Q: What surface of the target does this binder cover?

A: The target is a bacterial CRISPR-associated protein, and the binder, a nanobody, covers a mostly helical patch and the loops beside it. Charged and hydrophobic side chains lie close together there. All structures and changes in binding here are computed predictions, not measurements.

Q: Residues are numbered sequentially along each chain, not by an antibody scheme.

The target is: MKLFLFFSHKLTDEQIIDAKNSLKISEFVNLPSDLQANFSQVPAEFGENELLNYAKSFFEYLDKNAKSEDFALIQGDFGLTFLLVKFCLENDITPLYATTKRDVVINENGLKTSIFKHVKFRKYVI

The starting binder is: QVQLVESGGGLVQAGGSLRLSCAASRYTFMFVTMAWFRRAPGKEREFVAAIKLFDDSTYYADSVKGRFTISRDHAKNTVSLQMNSLRPEDTAVYYCAIGRLLAPPTLPESMRYWGQGTRVTVSA

In silico complex, binder last:
């Protein structure tokens, strides 16, 4: 099964291990560079119709490349995320997001900093 | 857990009309194709009509163009098939189906969910 990455960060080693063990993922699929750029840079001035049109290229990508029972990790612009999640649910792709815990640690300089530890992949529910 | 339930089948005389309905469960679908197929006794399942729920684009088999109209009710998550000028050769079990938005709407193998069917009989 494939995990399509609608995600602007690299997966951590913990996330890769969890995806393989919990979801039986055999292949991690990055977006092509043009789609990745568009996913990461949704224009803030877009209204609802413009956002729907913007989403069409992602729908076409998933229709071409995803099979039933594949997964999509979707974490980005709230509007585009909602559209992609609804498309996935309606088209037998399981949409997910990663959960993390915030830990506060003291760095080498004595300053407090936050780290985010992976917990699990959670399905979008309706 | 998606369920499709057809209704509105029955017996009608040639030249008459029927309206079929299909209700889908679980989701108010936006990004799928809904279609009607039919199977006459001793024949393969054949395409009748489809509608893409994203933009309401419609598709018809040549044998039903001008006589049948597919439509949907956005509020009730239902698709209807208005069948006018019915002929004895329209006699079949009619199936509602859902397929991927961008898959060919005329192919049974493009469909993921099927209803149980509703019988239409057109008498001479």
């Amino acid at each position: 099964m494939k995990l399509f990455l609608f995600f602007s960060h690299k997966l951590t080693d913990e996330q890769i291990i969890d995806a393989k063990n919990s979801l039986k993922i055999s292949e991690f699929v990055n977006l092509p560079s043009d789609l990745q750029a568009n996913f990461s840079q949704v224009p803030a001035e877009f209204g609802e119709n413009e956002l729907l049109n913007y989403a069409k290229s992602f729908f076409e990508y998933l229709d071409k490349n995803a099979k039933s029972e594949d997964f999509a990790l979707i974490q980005g612009d709230f509007g585009l995320t909602f559209l992609l999640v609804k498309f996935c649910l309606e088209n037998d792709i399981t949409p997910l997001y990663a959960t993390t815990k915030r830990d506060v640690v003291i760095n080498e300089n004595g300053l407090k900093t936050s780290i985010f530890k992976h917990v699990k992949f959670r399905k979008y529910v309706i | 857990q998606v369920q499709l339930v057809e209704s509105g089948g029955g017996l009608v005389q040639a030249g008459g009309s029927l309206r079929l309905s299909c209700a889908a469960s679980r989701y108010t679908f936006m990004f799928v194709t809904m279609a009607w197929f039919r199977r006459a006794p001793g024949k393969e399942r054949e395409f009748v009509a489809a509608i893409k729920l994203f933009d309401d684009s419609t598709y018809y088999a040549d044998s039903v163009k001008g006589r049948f109209t597919i439509s949907r009710d956005h509020a009730k998550n239902t698709v209807s098939l208005q069948m006018n000028s019915l002929r004895p050769e329209d006699t079949a079990v009619y199936y509602c189906a859902i397929g991927r938005l961008l898959a060919p709407p005329t192919l049974p193998e493009s469909m993921r969910y099927w209803g149980q069917g509703t019988r239409v009989t057109v008498s001479a």

Does Val32Tyr, in the binder's CDR1 loop, leave binding unchanged?

A: No, predicted binding drops sharply. Val32 rests against the target's Glu90, and with tyrosine the binder has no reliably predicted placement. The ring may be too bulky for the space.

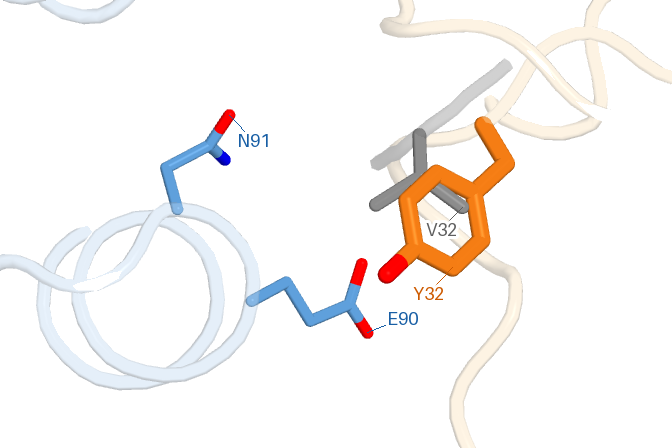
Val32Tyr beside target Glu90 and Asn91, with the old side chain gray, the new one orange and target residues blue. Dashes in these pictures mark polar contacts in a single prediction; the text counts only contacts that most of the models share.

Q: With Phe31Leu, next door, would the binder hold the target more firmly?

A: No, far less firmly in the prediction. Phe31 lies against target Phe59, Lys86, Phe87 and Glu90, while its backbone hydrogen-bonds to Glu90 and Asn91. With leucine, no convincing complex emerges, perhaps because a smaller, nonaromatic group fits poorly against the target's rings.

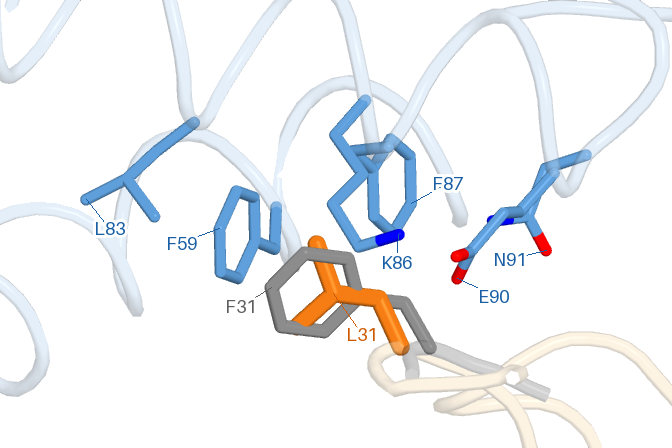
Phe31Leu among target Phe59, Leu83, Lys86, Phe87, Glu90 and Asn91.

Q: Does binding get worse or better with Met30Ser, also in CDR1?

A: Better, by prediction, and this variant becomes the current lead. Serine gives up methionine's contact with target Lys86 but keeps the backbone hydrogen bond to Glu90. Binder Tyr27 now touches that glutamate, and Arg100 and Leu102, in CDR3, gain hydrogen bonds with target Asp63, though binder Arg112 loses its packing against target Asp92. The benefit may come from these adjustments elsewhere.

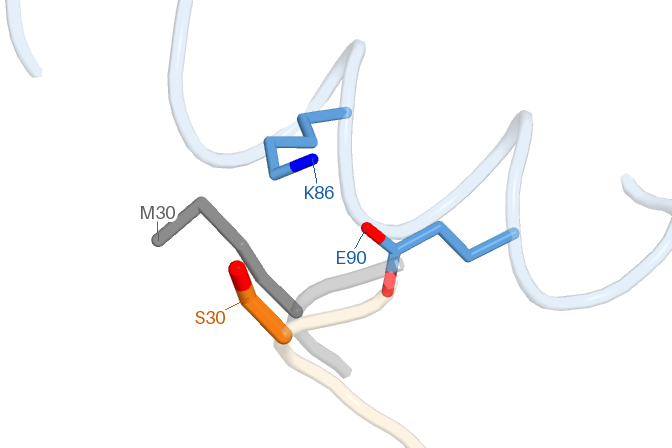
Met30Ser with target Lys86 and Glu90.

Q: On that lead, does Leu102Arg leave binding unchanged?

A: No, computed binding goes down. Leu102 touches target Glu60 and Asp63. Arginine keeps the contact and backbone hydrogen bond with Asp63 but loses Glu60, and binder Arg100 loses its bond to Asp63. A positive charge looks well suited to these acidic residues, yet no salt bridge appears.

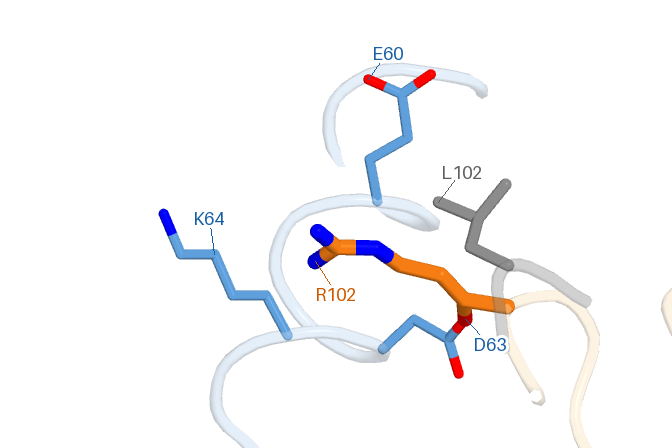
Leu102Arg near target Glu60, Asp63 and Lys64.

Q: Would Val32Arg give a firmer hold?

A: No, a much weaker one is expected. In the current lead, valine only grazes target Glu90 and Asn91, and with arginine the binder's position becomes uncertain. As with tyrosine, bulk is a plausible cause, outweighing any attraction to the glutamate.

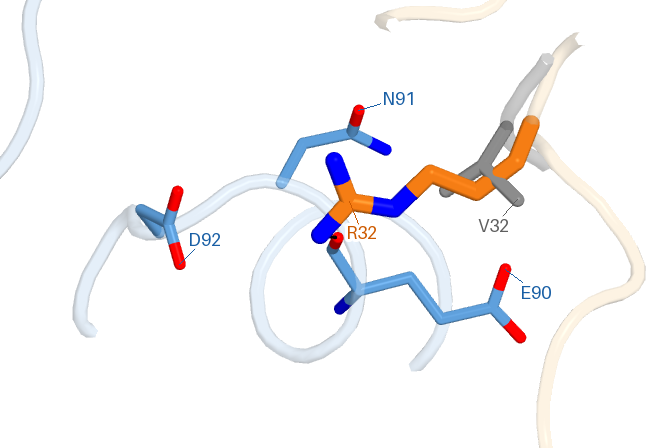
Val32Arg beside target Glu90, Asn91 and Asp92.

Q: Is binding worse or better with Val32Leu?

A: Much worse, as modelled. Leucine brushes target Glu90 and Asn91 as valine does, and binder Leu101 gains contact with target Phe87, but binder Tyr27 comes away from target Leu89, Glu90 and Ile126. Even a little extra volume here seems to disturb CDR1.

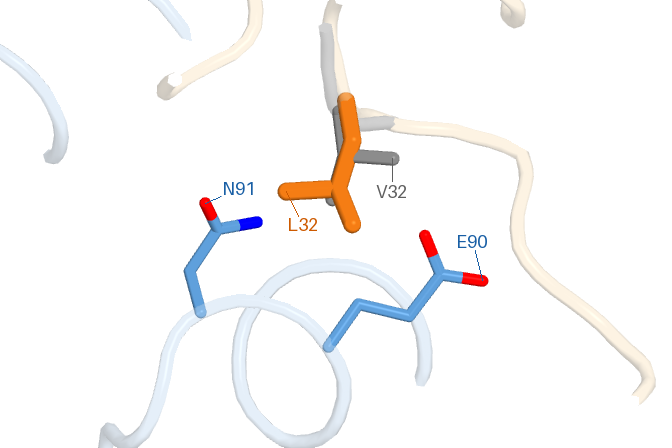
Val32Leu with target Glu90 and Asn91.

Q: Does Tyr27Ala leave binding as it is?

A: No, predicted binding falls. Tyrosine spans target Leu89, Glu90 and Ile126, whereas alanine makes no lasting contact, which probably explains the loss. CDR3 shifts too: Tyr113 loses its hydrogen bond to target Asp92, while the gains include a salt bridge from Arg100 to target Asp63.

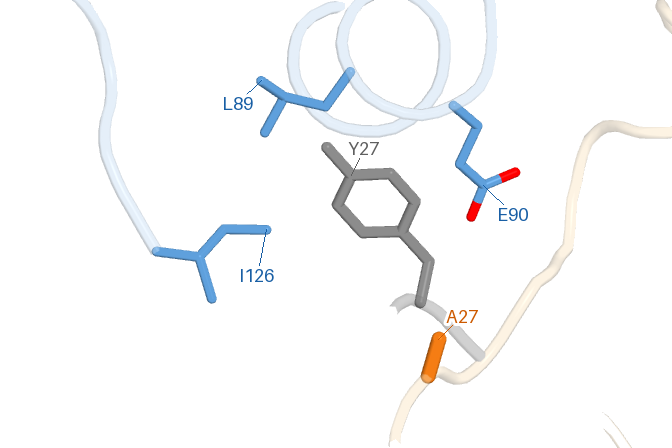
Tyr27Ala facing target Leu89, Glu90 and Ile126.

Q: Would the binder hold on more firmly with Tyr27Leu?

A: No, the computed hold is far weaker. Leucine reaches the same target residues as tyrosine, although Phe54, in the binder's CDR2, loses contact with target Leu52. The contacts do not readily explain why leucine costs more than alanine.

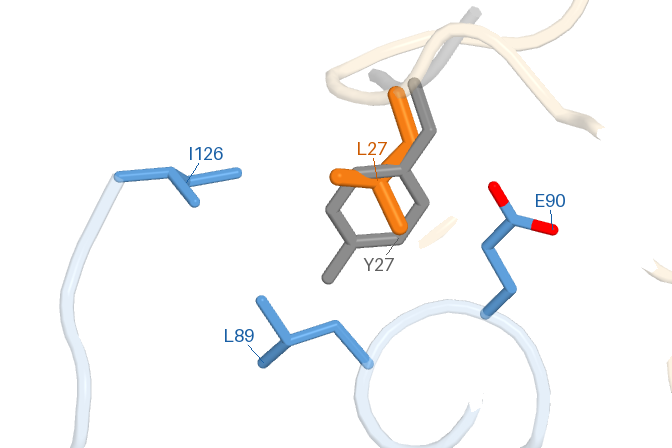
Tyr27Leu facing target Leu89, Glu90 and Ile126.

Q: Which way does binding go with Lys52Arg, in CDR2?

A: It is predicted to improve, so the current lead now carries Met30Ser/Lys52Arg. Neither lysine nor arginine touches the target consistently, which suggests an indirect effect. Binder Tyr27 gains a hydrogen bond to the backbone of target Leu89, and binder Leu101 meets target Phe87. Binder Arg100 trades a bond to the target's backbone at Asp63 for one at Asn91.

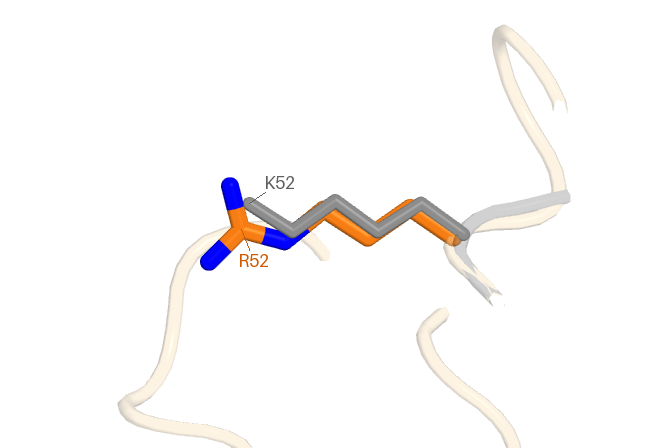
Lys52Arg, with no target residue near enough to be drawn.

Q: Does Arg100Glu, in CDR3, leave binding unchanged?

A: No, modelled binding falls steeply. Arg100 lies along target Asp63 and Lys67 and hydrogen-bonds to the backbone of Ala66 and Asn91. The glutamate variant has no dependable docked arrangement. Glutamate cannot donate hydrogen bonds to backbone carbonyls, and Asp63 may repel it.

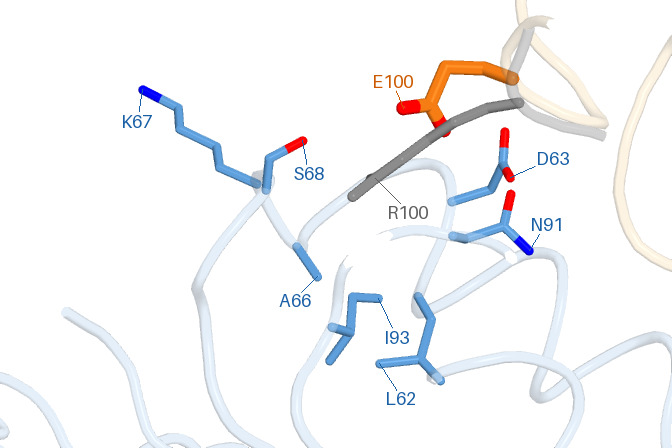
Arg100Glu, overlaid on the current lead's pose, amid target residues including Asp63, Ala66, Lys67 and Asn91.

Q: Would Arg112His, further along that loop, tighten the hold?

A: No, it is predicted to loosen it. Arg112 forms a salt bridge with target Asp92 and hydrogen bonds to Asn91 and the backbone of Glu90. Histidine keeps only the packing against Asn91, presumably because it is shorter and mostly uncharged. Among other losses, binder Tyr113 no longer bonds to target Asp92.

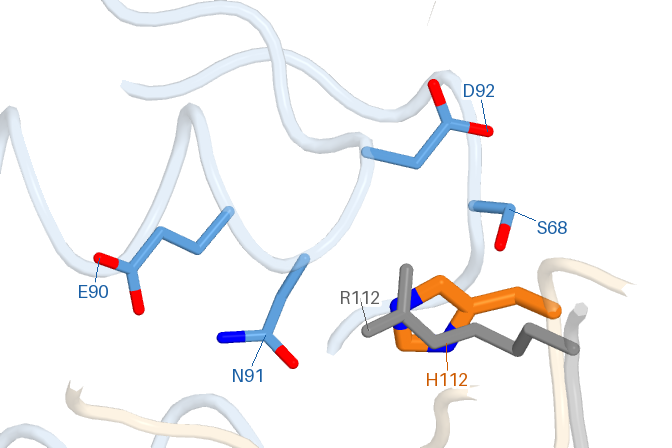
Arg112His near target Ser68, Glu90, Asn91 and Asp92.

Q: Does binding get worse or better with Tyr27Trp?

A: Far worse, according to the prediction. Tryptophan still meets target Leu89 and Ile126 but lacks tyrosine's contact with Glu90 and its hydrogen bond to the Leu89 backbone. Together with alanine and leucine, this suggests that the site prefers tyrosine's particular shape, and possibly its hydroxyl.

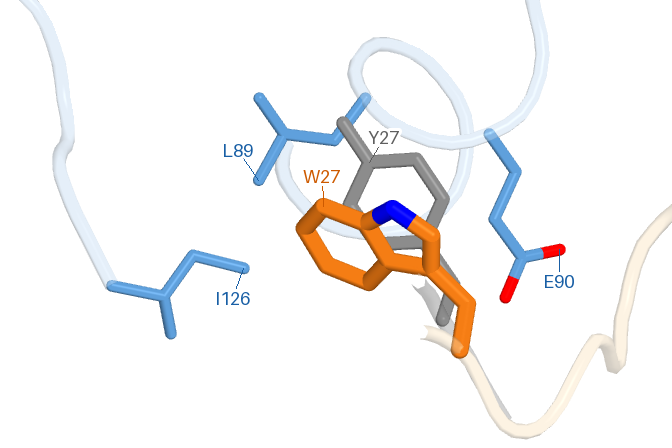
Tyr27Trp beside target Leu89, Glu90 and Ile126.

Q: Is binding unchanged by Phe31His?

A: No, it is expected to drop a long way. Phenylalanine nestles against target Phe59 and Phe87, whereas the histidine variant cannot be placed with any certainty. Since leucine also fares badly, the position seems to need a side chain that is both aromatic and strongly hydrophobic.

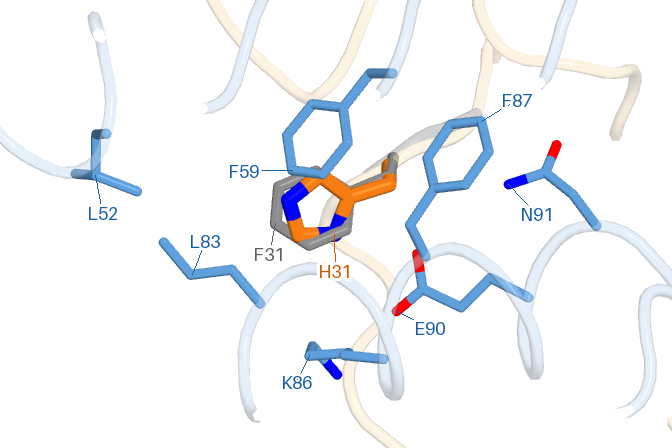
Phe31His among target residues including Phe59, Lys86, Phe87 and Glu90.

Q: With Leu101Val, in CDR3, would the binder grip more firmly?

A: No, much less firmly, as computed. Valine still touches target Phe87, while the residue's backbone hydrogen bond moves from target Asp63 to Asn91. Binder Tyr27 loses its hold on target Leu89, and new contacts, including a salt bridge from binder Arg100 to target Asp63, do not compensate. The shorter side chain may fill this hydrophobic spot poorly.

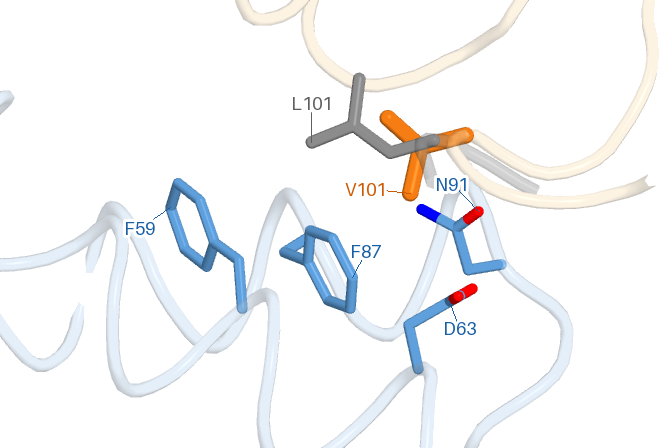
Leu101Val with target Phe59, Asp63, Phe87 and Asn91.

Q: Is Ser30Lys worse or better for binding?

A: Worse, in the prediction. The backbone hydrogen bond to target Glu90 remains, but lysine adds no contact, and binder Leu101 loses its bond to target Asp63. A positive charge near the target's Lys86 may be unfavorable.

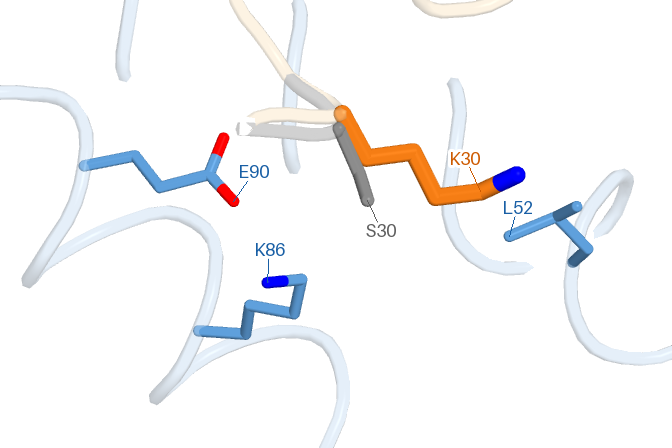
Ser30Lys near target Leu52, Lys86 and Glu90.

Q: Does Leu101Phe leave binding unchanged?

A: No, predicted binding goes up, and the replacement joins the current lead. Leucine's side chain leans only on target Phe87, while phenylalanine also reaches Phe59, Glu60 and Asp63. Neighboring binder residues Arg100 and Leu102 give up some contacts. The backbone hydrogen bond moves to target Asn91, but valine does that too, so the ring's broader packing is the likelier cause.

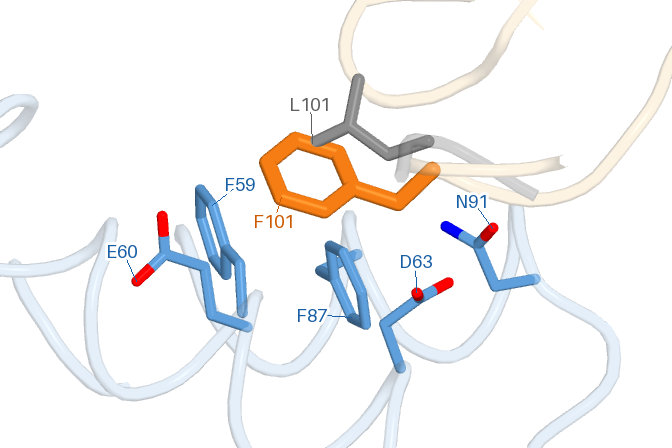
Leu101Phe among target Phe59, Glu60, Asp63, Phe87 and Asn91.

Q: Would Phe101Gln make that lead hold more firmly?

A: No, the modelled hold is far weaker. Glutamine keeps the backbone bond to target Asn91 but none of the ring's packing, which supports a need for hydrophobic bulk here. Binder Tyr27 also leaves target Leu89 and forms hydrogen bonds to Lys86 and Glu90.

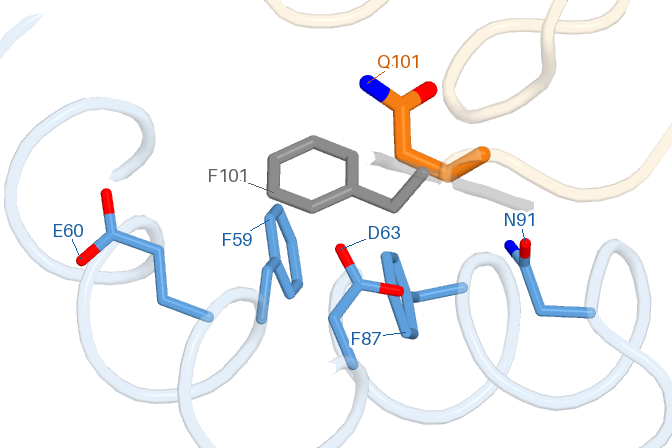
Phe101Gln among target Phe59, Glu60, Asp63, Phe87 and Asn91.

Q: Does binding get worse or better with Ser30Gln?

A: Most likely neither: predicted binding is about the same, and serine stays. Glutamine keeps the backbone bond to target Glu90 and adds contact with Lys86, to no evident benefit. Its length is tolerated, so size alone seems not to explain the results with methionine and lysine.

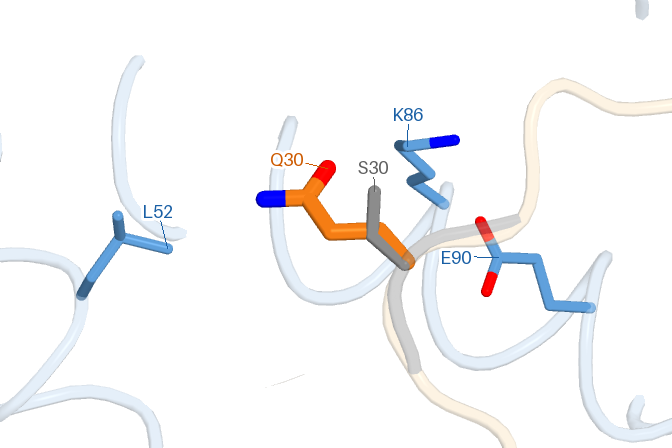
Ser30Gln near target Leu52, Lys86 and Glu90.

Q: Which design ranks highest overall?

A: The Met30Ser/Lys52Arg/Leu101Phe variant, which has a confidently modelled interface and is predicted to bind far better than the start.

Its sequence is: QVQLVESGGGLVQAGGSLRLSCAASRYTFSFVTMAWFRRAPGKEREFVAAIRLFDDSTYYADSVKGRFTISRDHAKNTVSLQMNSLRPEDTAVYYCAIGRFLAPPTLPESMRYWGQGTRVTVSA

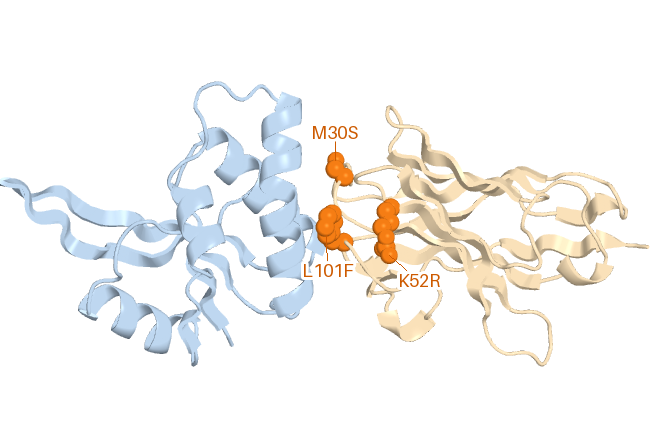
The whole final complex, with the target pale blue, the binder pale orange and the Met30Ser/Lys52Arg/Leu101Phe side chains as orange spheres.

Q: What does this target want from a binder?

A: The predictions favor an aromatic center, with binder Phe31 and Phe101 both against target Phe59 and Phe87. Binder Tyr27 covers target Leu89 and Ile126, and the CDR1 backbone hydrogen-bonds to target Lys86, Glu90 and Asn91. Around that center, they favor arginine at binder position 100, to bond with the target's backbone, and at 112, to pair with target Asp92. Binder Phe54 and Tyr113 also make contacts, though no variant tests them.

Elsewhere in the binder, they favor arginine over lysine at 52, serine or glutamine at 30, compact valine at 32 and leucine over arginine at 102. They weigh against enlarging position 32, putting lysine at 30, reversing the charge at 100, exchanging Tyr27 for another hydrophobic residue, and placing smaller or more polar side chains at 31 or 101.